A tryptophan, with its broad indole ring, sits in a loop just past the end of a strand at the site considered here. It belongs to the target, a pyridoxamine 5'-phosphate oxidase N-terminal domain-containing protein from Actinomycetota. The binder is a 65-residue minibinder with three helices.

Target sequence: MDLAAARKLFGGLPVVSVATVGPDGAPHVVPLWFVWLEDALYASTRQDGRTWRNAAADPRVSVTIDVGRSWTEIAGVVLEGLAEPFPAEHPSMRGPISAWHEKYRSLLSGHGFGRFAEEVRGLAFLRVVPERIASWDHARG

Starting binder: SNRRKLEAARIAKQYMEYAFRLGQEAERKGDLDSAPANIARRIFLLPAPEPEDIVEKVEEILREN

The two are predicted to dock like this:
């Protein structure tokens, strides 16, 4: 499927798995919150964390989103491309941060919001521009 | 091991998805402080985890259940 279709189908899901390349070529993979906007996918990460530092040194990234839709259907997408790390205060992150807060509003609010807000200190983003897309929304066996 | 970290990451993803769905449901009902919404939020408070954080959090959740 193309990028616009994948964004429409998977962009509302809560988590992507993000793979980055470490100093010795070591793979590093974590599930991250994200927003998928028309220009790029923005995965939230910790500034100066492992994922952020990996992307700063080697921009190659692979992102996958999969869903077991109700009753056993398996669908997913892999995006391969380049990532650019941005601190949250970078002017180009205003749009992504606004969308990110809107998407996760229910998890960011409530009685424990203060603690949750403290855990997002050092919030940063990987801006992922897909160069290749692969999808499986059917069993090909 | 890397296998243990991959399994923990997969389990963490499932819990984060569950917590997200509960939060969406609570917001649709206008009940962001209900027990379901609070439970969902408490399951995962790590919007930008590292593998070590994921392993520790998953183990903590399993001990509580």
């Amino acid at each position: 499927m193309d990028l616009a279709a994948a964004r429409k189908l998977f962009g509302g899901l809560p988590v992507v798995s993000v793979a980055t390349v470490g100093p010795d070529g070591a793979p590093h993979v974590v599930p991250l919150w994200f927003v998928w906007l028309e220009d790029a996918l923005y995965a939230s990460t910790r500034q100066d964390g492992r994922t952020w530092r990996n992307a700063a040194a080697d921009p190659r990234v692979s992102v996958t989103i999969d869903v077991g839709r109700s009753w056993t259907e398996i669908a997913g997408v892999v995006l391969e491309g380049l990532a650019e790390p941005f601190p949250a205060e970078h002017p180009s992150m205003r749009g992504p941060i606004s969308a990110w807060h809107e998407k996760y509003r229910s998890l960011l609010s409530g009685h424990g919001f203060g603690r949750f807000a403290e855990e997002v200190r050092g919030l940063a983003f990987l801006r992922v521009v897909p160069e290749r897309i692969a999808s499986w929304d059917h069993a090909r066996g | 091991s890397n296998r243990r970290k991959l399994e923990a990451a997969r389990i963490a993803k499932q819990y984060m998805e569950y917590a997200f769905r509960l939060g969406q449901e609570a917001e649709r009902k206008g009940d962001l402080d209900s027990a379901p919404a609070n439970i969902a939020r408490r399951i995962f408070l790590l919007p930008a985890p590292e593998p070590e954080d994921i392993v520790e959090k998953v183990e903590e959740i399993l001990r509580e259940n």

All structures here are predicted, and every outcome is computed from them rather than measured. Each round makes one or more replacements in the current lead, the best binder so far, and is compared with it. The first lead is the starting binder, which has no reliably predicted position on the target.

What does p.Glu50Lys, a charge reversal in the loop after the binder's second helix, do to the design?

Result: It ranks lower. Neither version can be placed on the target with confidence, so no contact explains the drop.

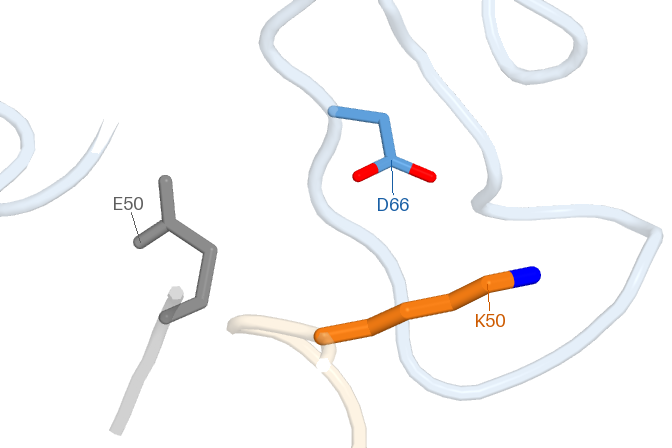
The p.Glu50Lys site near target Asp66, with the old binder laid onto the new pose, the old side chain gray, the new one orange and the target residue blue. These views use one predicted model apiece and draw its polar contacts as dashes; a bond that most other predictions lack is treated as absent in the text.

How does p.Phe44Lys fare, trading an aromatic ring in the second helix for a flexible, charged chain?

Result: It is expected to hurt. The pose stays uncertain, so the loss of useful nonpolar surface is only a possible reason.

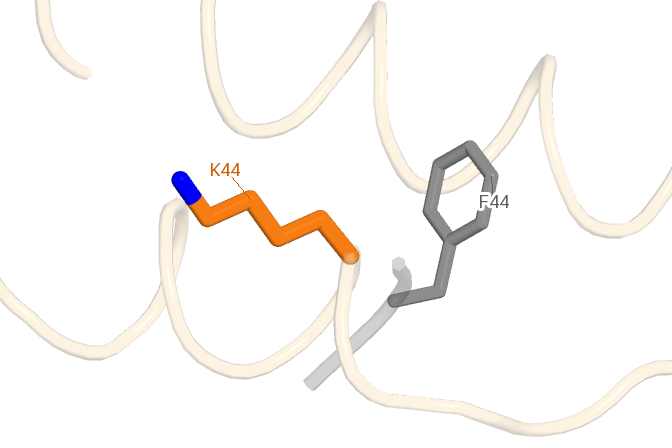
The p.Phe44Lys site, with no target residue close enough to draw.

What follows from p.Leu32Asp/p.Ala48Pro/p.Glu59Arg, which alters both binder loops and the third helix?

Result: The combination ranks lower. An added acid, a stiffer backbone and a reversed charge arrive together, with no dependable pose to help separate their effects.

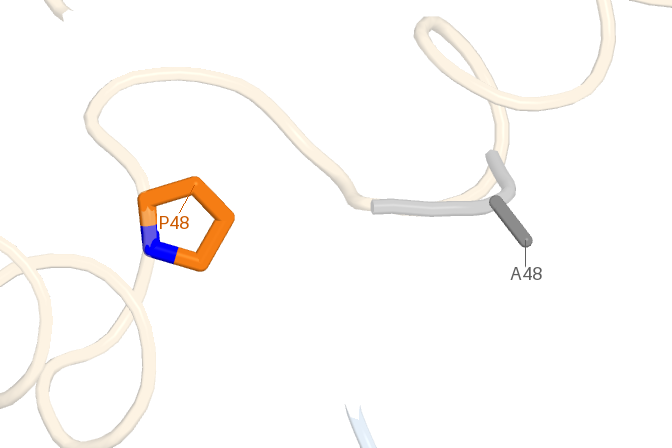
The p.Ala48Pro site, old binder overlaid on the new pose, with no target residue in drawing range.

Does p.Ala19Ser/p.Leu32Phe/p.Asp33Leu help or hurt, with a hydroxyl in the first helix and a greasier loop after it?

Result: It is expected to hurt. The extra hydrophobic surface brings no settled pose, and no single replacement can be blamed.

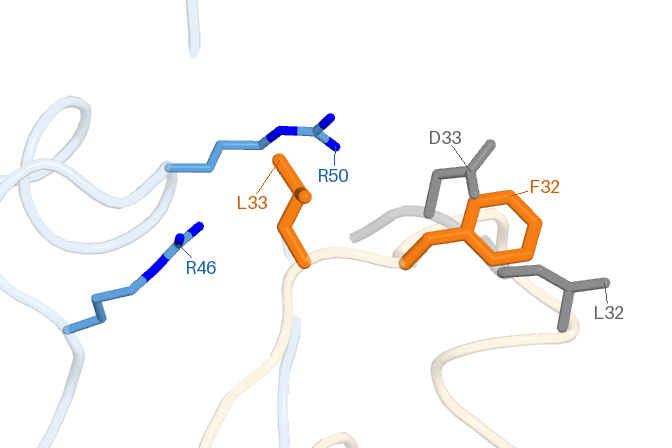
The p.Leu32Phe/p.Asp33Leu sites with target Arg46 and Arg50, old binder overlaid on the new pose.

What happens when p.Leu46Lys puts a positive charge at the end of the second helix?

Result: The replacement is predicted to destabilize the complex. With the binder's placement unresolved before and after, the cause is unclear.

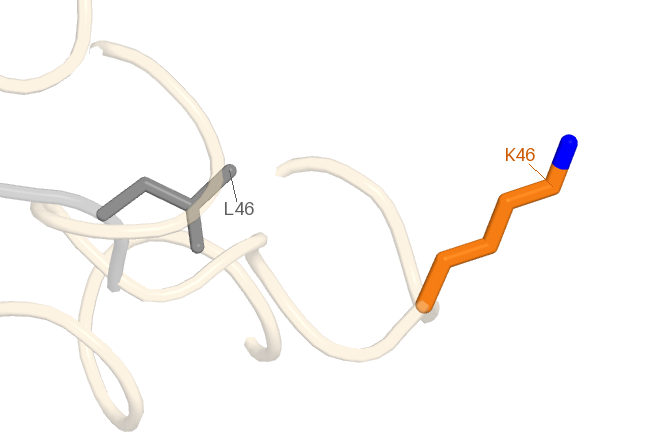
The p.Leu46Lys site, old binder overlaid on the new pose, with no target residue near enough to show.

And p.Arg41Ser, which swaps a long, positive side chain in that helix for a short, polar one?

Result: It ranks lower. Again, neither model is trustworthy enough to supply an explanation.

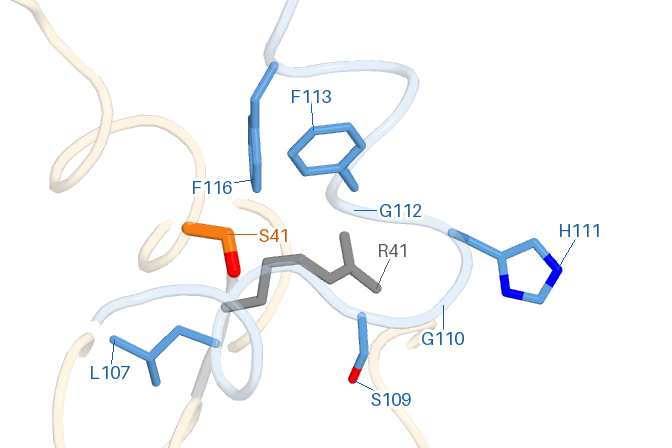
The p.Arg41Ser site with target residues including Leu107, Ser109, Phe113 and Phe116.

How does the binder's second loop take p.Glu50Ile, a branched hydrocarbon in place of an acid?

Result: This is expected to hurt, and the pose remains uncertain. Lysine and isoleucine both trail glutamate here, which may mean that the negative charge is useful.

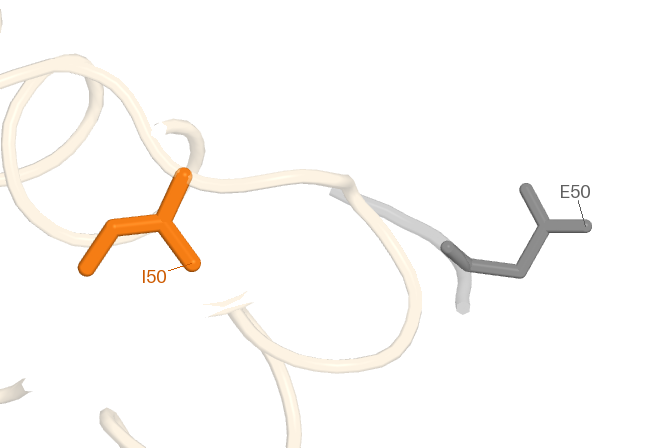
The p.Glu50Ile site, old binder overlaid on the new pose, with no target residue in drawing range.

What comes of p.Ala40Gly, the removal of a methyl group from the second helix?

Result: The design ranks lower. Glycine tends to weaken helices, a plausible cause, though there are no reliable contacts to consult.

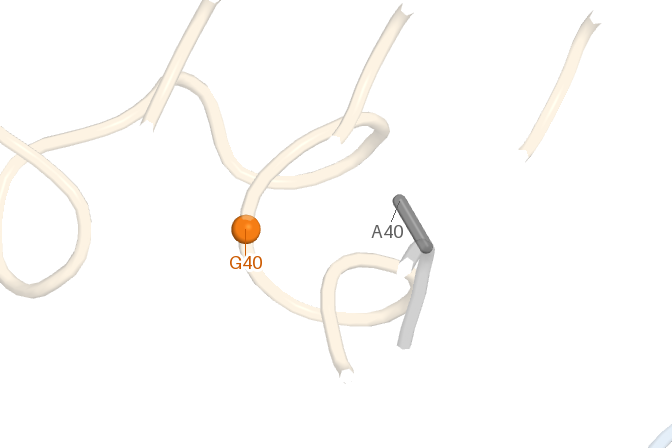
The p.Ala40Gly site, old binder overlaid on the new pose, with no target residue near enough to show.

Where does p.Phe20Ile/p.Leu32Tyr/p.Glu50Trp land, taking a ring from the first helix and adding one to each loop?

Result: It ranks lower, still without a convincing pose. The starting binder remains the current lead.

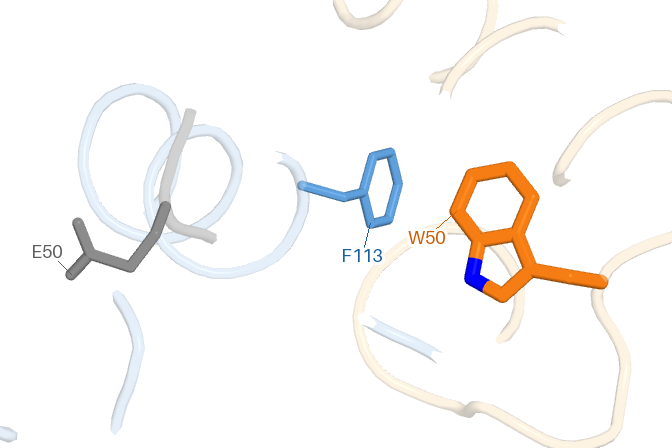
The p.Glu50Trp site with target Phe113, old binder overlaid on the new pose.

What about p.Leu32Gly, which removes a side chain from the loop between the first two helices?

Result: It ranks far higher and becomes the current lead. The binder now has a credible pose, yet its Gly32 makes no lasting contact with the target, so the benefit is probably indirect. Glycine can adopt backbone angles that are difficult for other residues, and may let this loop arrange the helices for docking. Aspartate, phenylalanine and tyrosine lack that freedom, although each appears here only alongside other replacements.

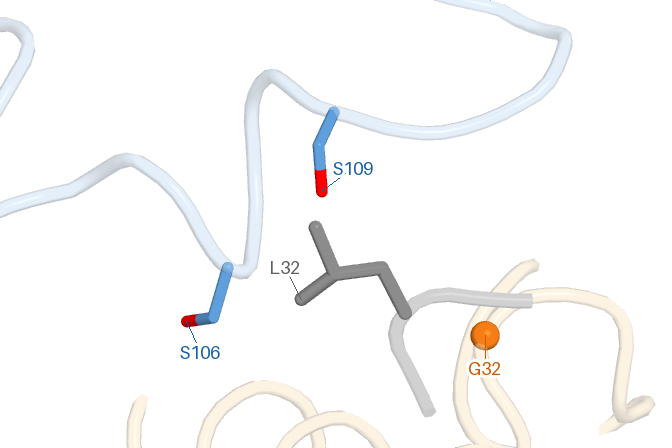
The p.Leu32Gly site with target Ser106 and Ser109.

With Gly32 carried forward, what does p.Lys13Tyr do in the binder's first helix?

Result: It is predicted to destabilize the complex. Binder Lys13 rests against target Val15 and Pro31 and forms a salt bridge with Asp66. Tyrosine keeps that packing, adds target Val16 and hydrogen-bonds to the Val15 backbone, while binder Ala12 reaches Pro31. The salt bridge is gone, however, which suggests that the charge pair is worth more than these additions.

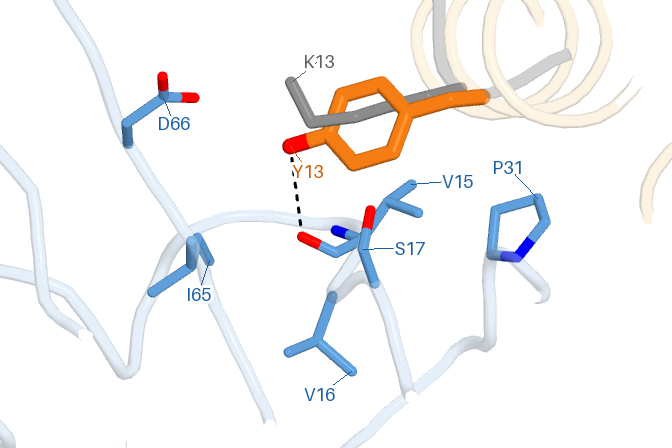
The p.Lys13Tyr site with target residues including Val15, Val16, Pro31 and Asp66.

How does the design respond when p.Leu45Ala shortens a nonpolar side chain in the second helix?

Result: Its rank is essentially unchanged, and the current lead keeps leucine. Either side chain lies against target Phe116, and in the variant binder Pro47 also meets target Arg46. The full bulk of leucine seems dispensable here.

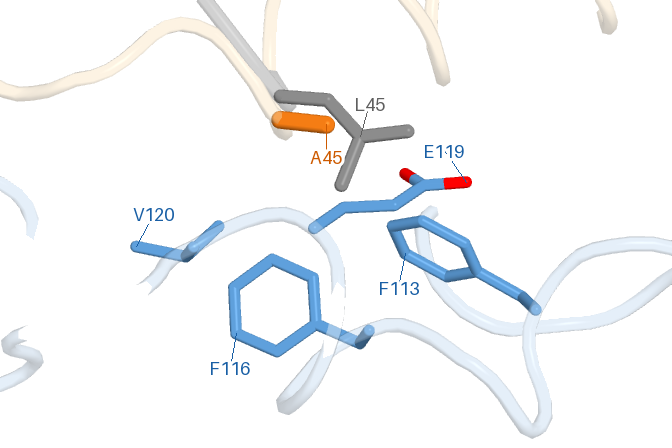
The p.Leu45Ala site with target Phe113, Phe116, Glu119 and Val120.

What is the effect of p.Leu6Glu/p.Ala40Gly/p.Phe44Trp, with an acid in the first helix and a glycine and a larger ring in the second?

Result: It is expected to hurt greatly. Binder Phe44 nestles among target Trp33, Trp100, Tyr104, Leu107, Leu108 and Phe116, a hydrophobic pocket. In a shifted pose, tryptophan instead lies against target Pro14 and Val15, with a backbone hydrogen bond to Trp33, and binder Glu50 loses its salt bridge to target Arg50.

The indole may be too large for the pocket. However, Gly40 also gives up a light touch on target Leu107, and that replacement ranks lower by itself in the starting binder. Position 6 has no persistent contact in either form.

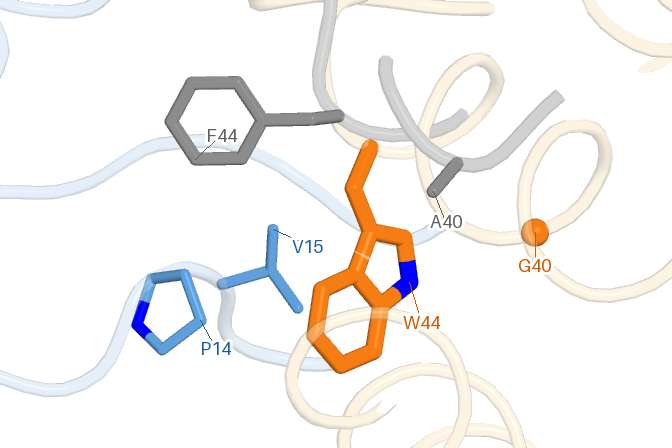
The p.Ala40Gly/p.Phe44Trp sites with target Pro14 and Val15, old binder overlaid on the new pose.

How does p.Lys5Arg/p.Ala48Gly/p.Pro49Arg compare, exchanging basic residues in the first helix and making the second loop looser and more positive?

Result: It is predicted to stabilize the complex, and all three replacements enter the current lead. Binder Ala48 has no regular partner, whereas Gly48 brushes target Leu32, Thr45, Arg46 and Gly49. Arg49 trades proline's packing against target Arg46 for a close approach of like charges, and position 5, previously out of contact, now sits near the similarly positive target Arg50. Those pairings do not explain a gain.

Elsewhere, binder Phe44 gains a backbone hydrogen bond to target Trp33, and binder Pro47 settles against the same tryptophan. Binder Arg41 leaves target Leu107 and hydrogen-bonds to Ser109, while binder Glu50 loses its salt bridge with target Arg50. A more pliable loop may allow a better fit around Trp33, but no replacement can be credited alone.

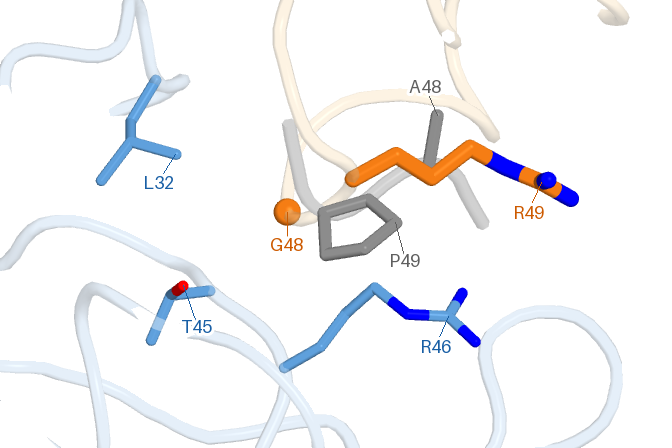
The p.Ala48Gly/p.Pro49Arg sites with target Leu32, Thr45 and Arg46, old binder overlaid on the new pose.

What does p.Met16Arg/p.Leu45Ala/p.Pro47Leu bring, spread across the first helix, second helix and second loop?

Result: It ranks far lower. Binder Met16 lies across target Val15, Pro31, Leu32 and Trp33; arginine loses Leu32, though it hydrogen-bonds to the Pro31 backbone. Ala45 keeps target Glu119 but loses Phe116, and Leu47 touches Trp33 as proline does. The hydrogen bonds from binder Arg41 to target Ser109 and from binder Phe44 to target Trp33 disappear. A charge on a nonpolar patch is a likely cost, although the other replacements may contribute.

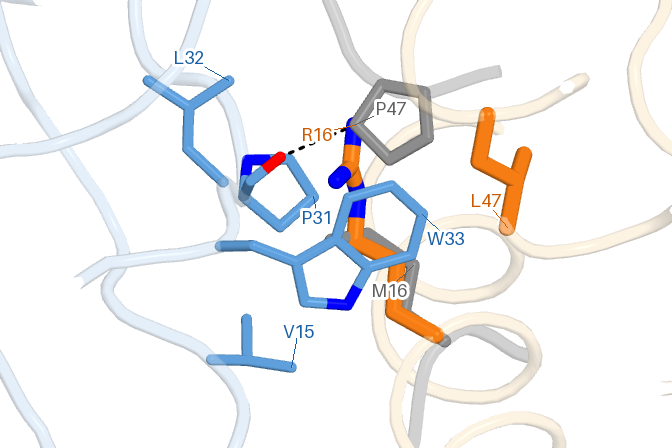
The p.Met16Arg/p.Pro47Leu sites with target Val15, Pro31, Leu32 and Trp33.

What happens with p.Lys13His/p.Glu27Leu/p.Glu50Ala, which exchanges charged residues in the first helix and second loop?

Result: The set is predicted to destabilize the complex substantially. Binder His13 retains the packing against target Val15 and Pro31, but makes a hydrogen bond to Ser17 in place of the Asp66 salt bridge. Leu27 meets target Ser106 as glutamate does. Ala50 rests on target Arg46 and lacks the hydrogen bond that Glu50 makes to His28.

The pose moves, bringing binder Pro51 onto target Leu32 and Trp33 and letting binder Glu52 hydrogen-bond to target Thr45. Meanwhile, binder Phe44 loses its bond to Trp33 and its contact with Phe116, and binder Arg41 no longer leans on Ser109. The new contacts apparently cannot make up for the old.

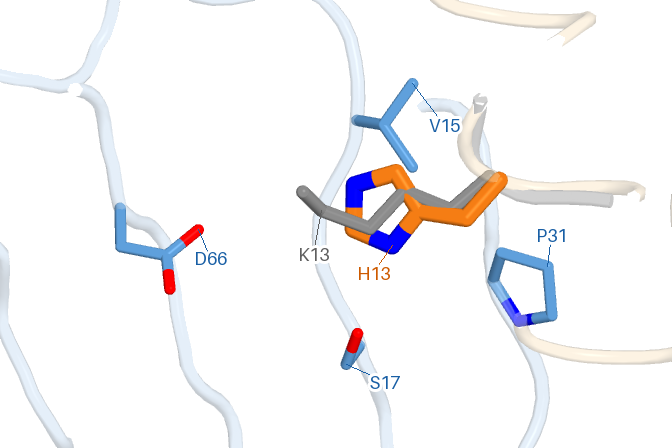
The p.Lys13His site with target Val15, Ser17, Pro31 and Asp66.

Where does p.Gly23Ala rank, with a methyl group added to the first helix?

Result: It ranks about level with the current lead, which keeps glycine. Binder Gly23 only grazes target Ser106 and Leu107, whereas alanine sits against both, and binder Arg41 regains Leu107. There seems to be room for a methyl, but little reward for it.

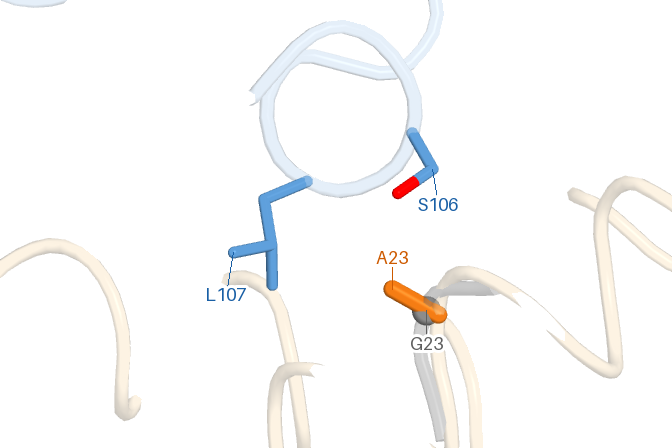
The p.Gly23Ala site with target Ser106 and Leu107.

How does p.Lys13Gln/p.Glu27Leu/p.Phe44Tyr fare, removing charges from the first helix and adding a hydroxyl to a ring in the second?

Result: It is expected to hurt considerably. Binder Gln13, like histidine, keeps target Val15 and Pro31 and bonds to Ser17, but forfeits the Asp66 salt bridge. Leu27 keeps target Ser106 and adds Arg105. Tyr44 preserves phenylalanine's pocket contacts and backbone bond, though burying a hydroxyl could carry its own cost. The missing charge pair fits every decline involving position 13, but this round does not isolate it.

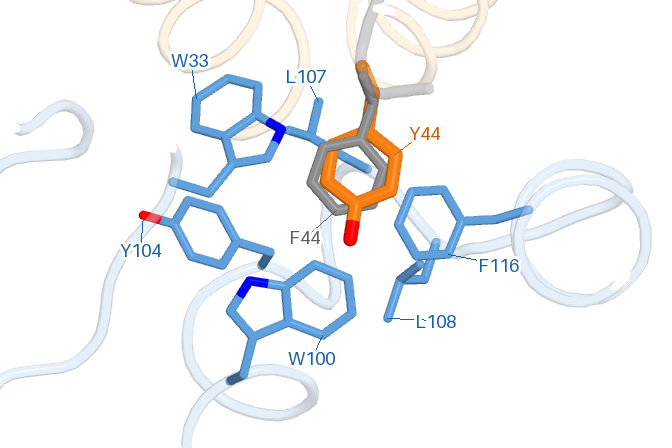
The p.Phe44Tyr site with target Trp33, Trp100, Tyr104, Leu107, Leu108 and Phe116.

The best design overall carries p.Lys5Arg/p.Leu32Gly/p.Ala48Gly/p.Pro49Arg. It ranks far higher than the starting binder, and its interface is predicted with confidence.

Final binder: SNRRRLEAARIAKQYMEYAFRLGQEAERKGDGDSAPANIARRIFLLPGREPEDIVEKVEEILREN

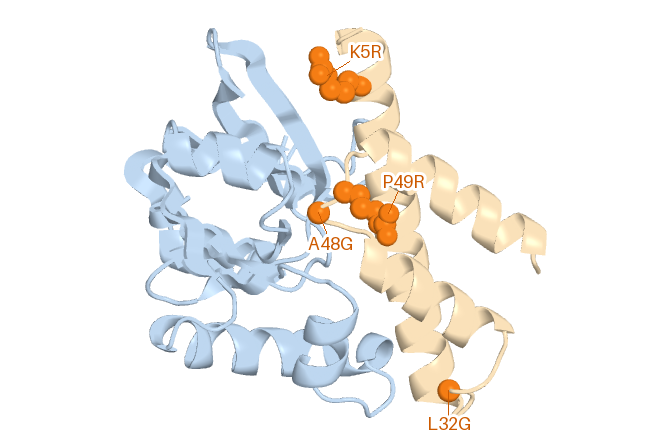
The whole final complex, with the target pale blue, the binder pale orange and the side chains that differ from the start as orange spheres.

Against this target, the predictions favor a nonpolar center built around its Trp33. Binder Phe44 occupies the pocket that this tryptophan forms with Trp100, Tyr104, Leu107, Leu108 and Phe116, while binder Met16 covers the patch of target Val15, Pro31, Leu32 and Trp33. Binder Pro47 also meets Trp33, Phe20 lies against target Pro14 and Tyr104, and Pro51 against target Val30.

Around that center, the predictions favor lysine at binder position 13, whose hydrocarbon stem packs while its charge pairs with target Asp66. The best model also has binder Arg41 and Glu50 hydrogen-bonding to target Ser109 and His28, respectively. Glycine at binder position 32 brings the clearest single gain, while Arg5, Gly48 and Arg49 are supported only as a set. Positions 23 and 45 each tolerate alanine as a lone replacement.

The predictions argue against giving up the charge at binder position 13, even for additional contacts, and against glycine at position 40. Less certainly, since the evidence comes mostly from combined replacements, they disfavor a charge at position 16 and anything larger or more polar than phenylalanine at position 44.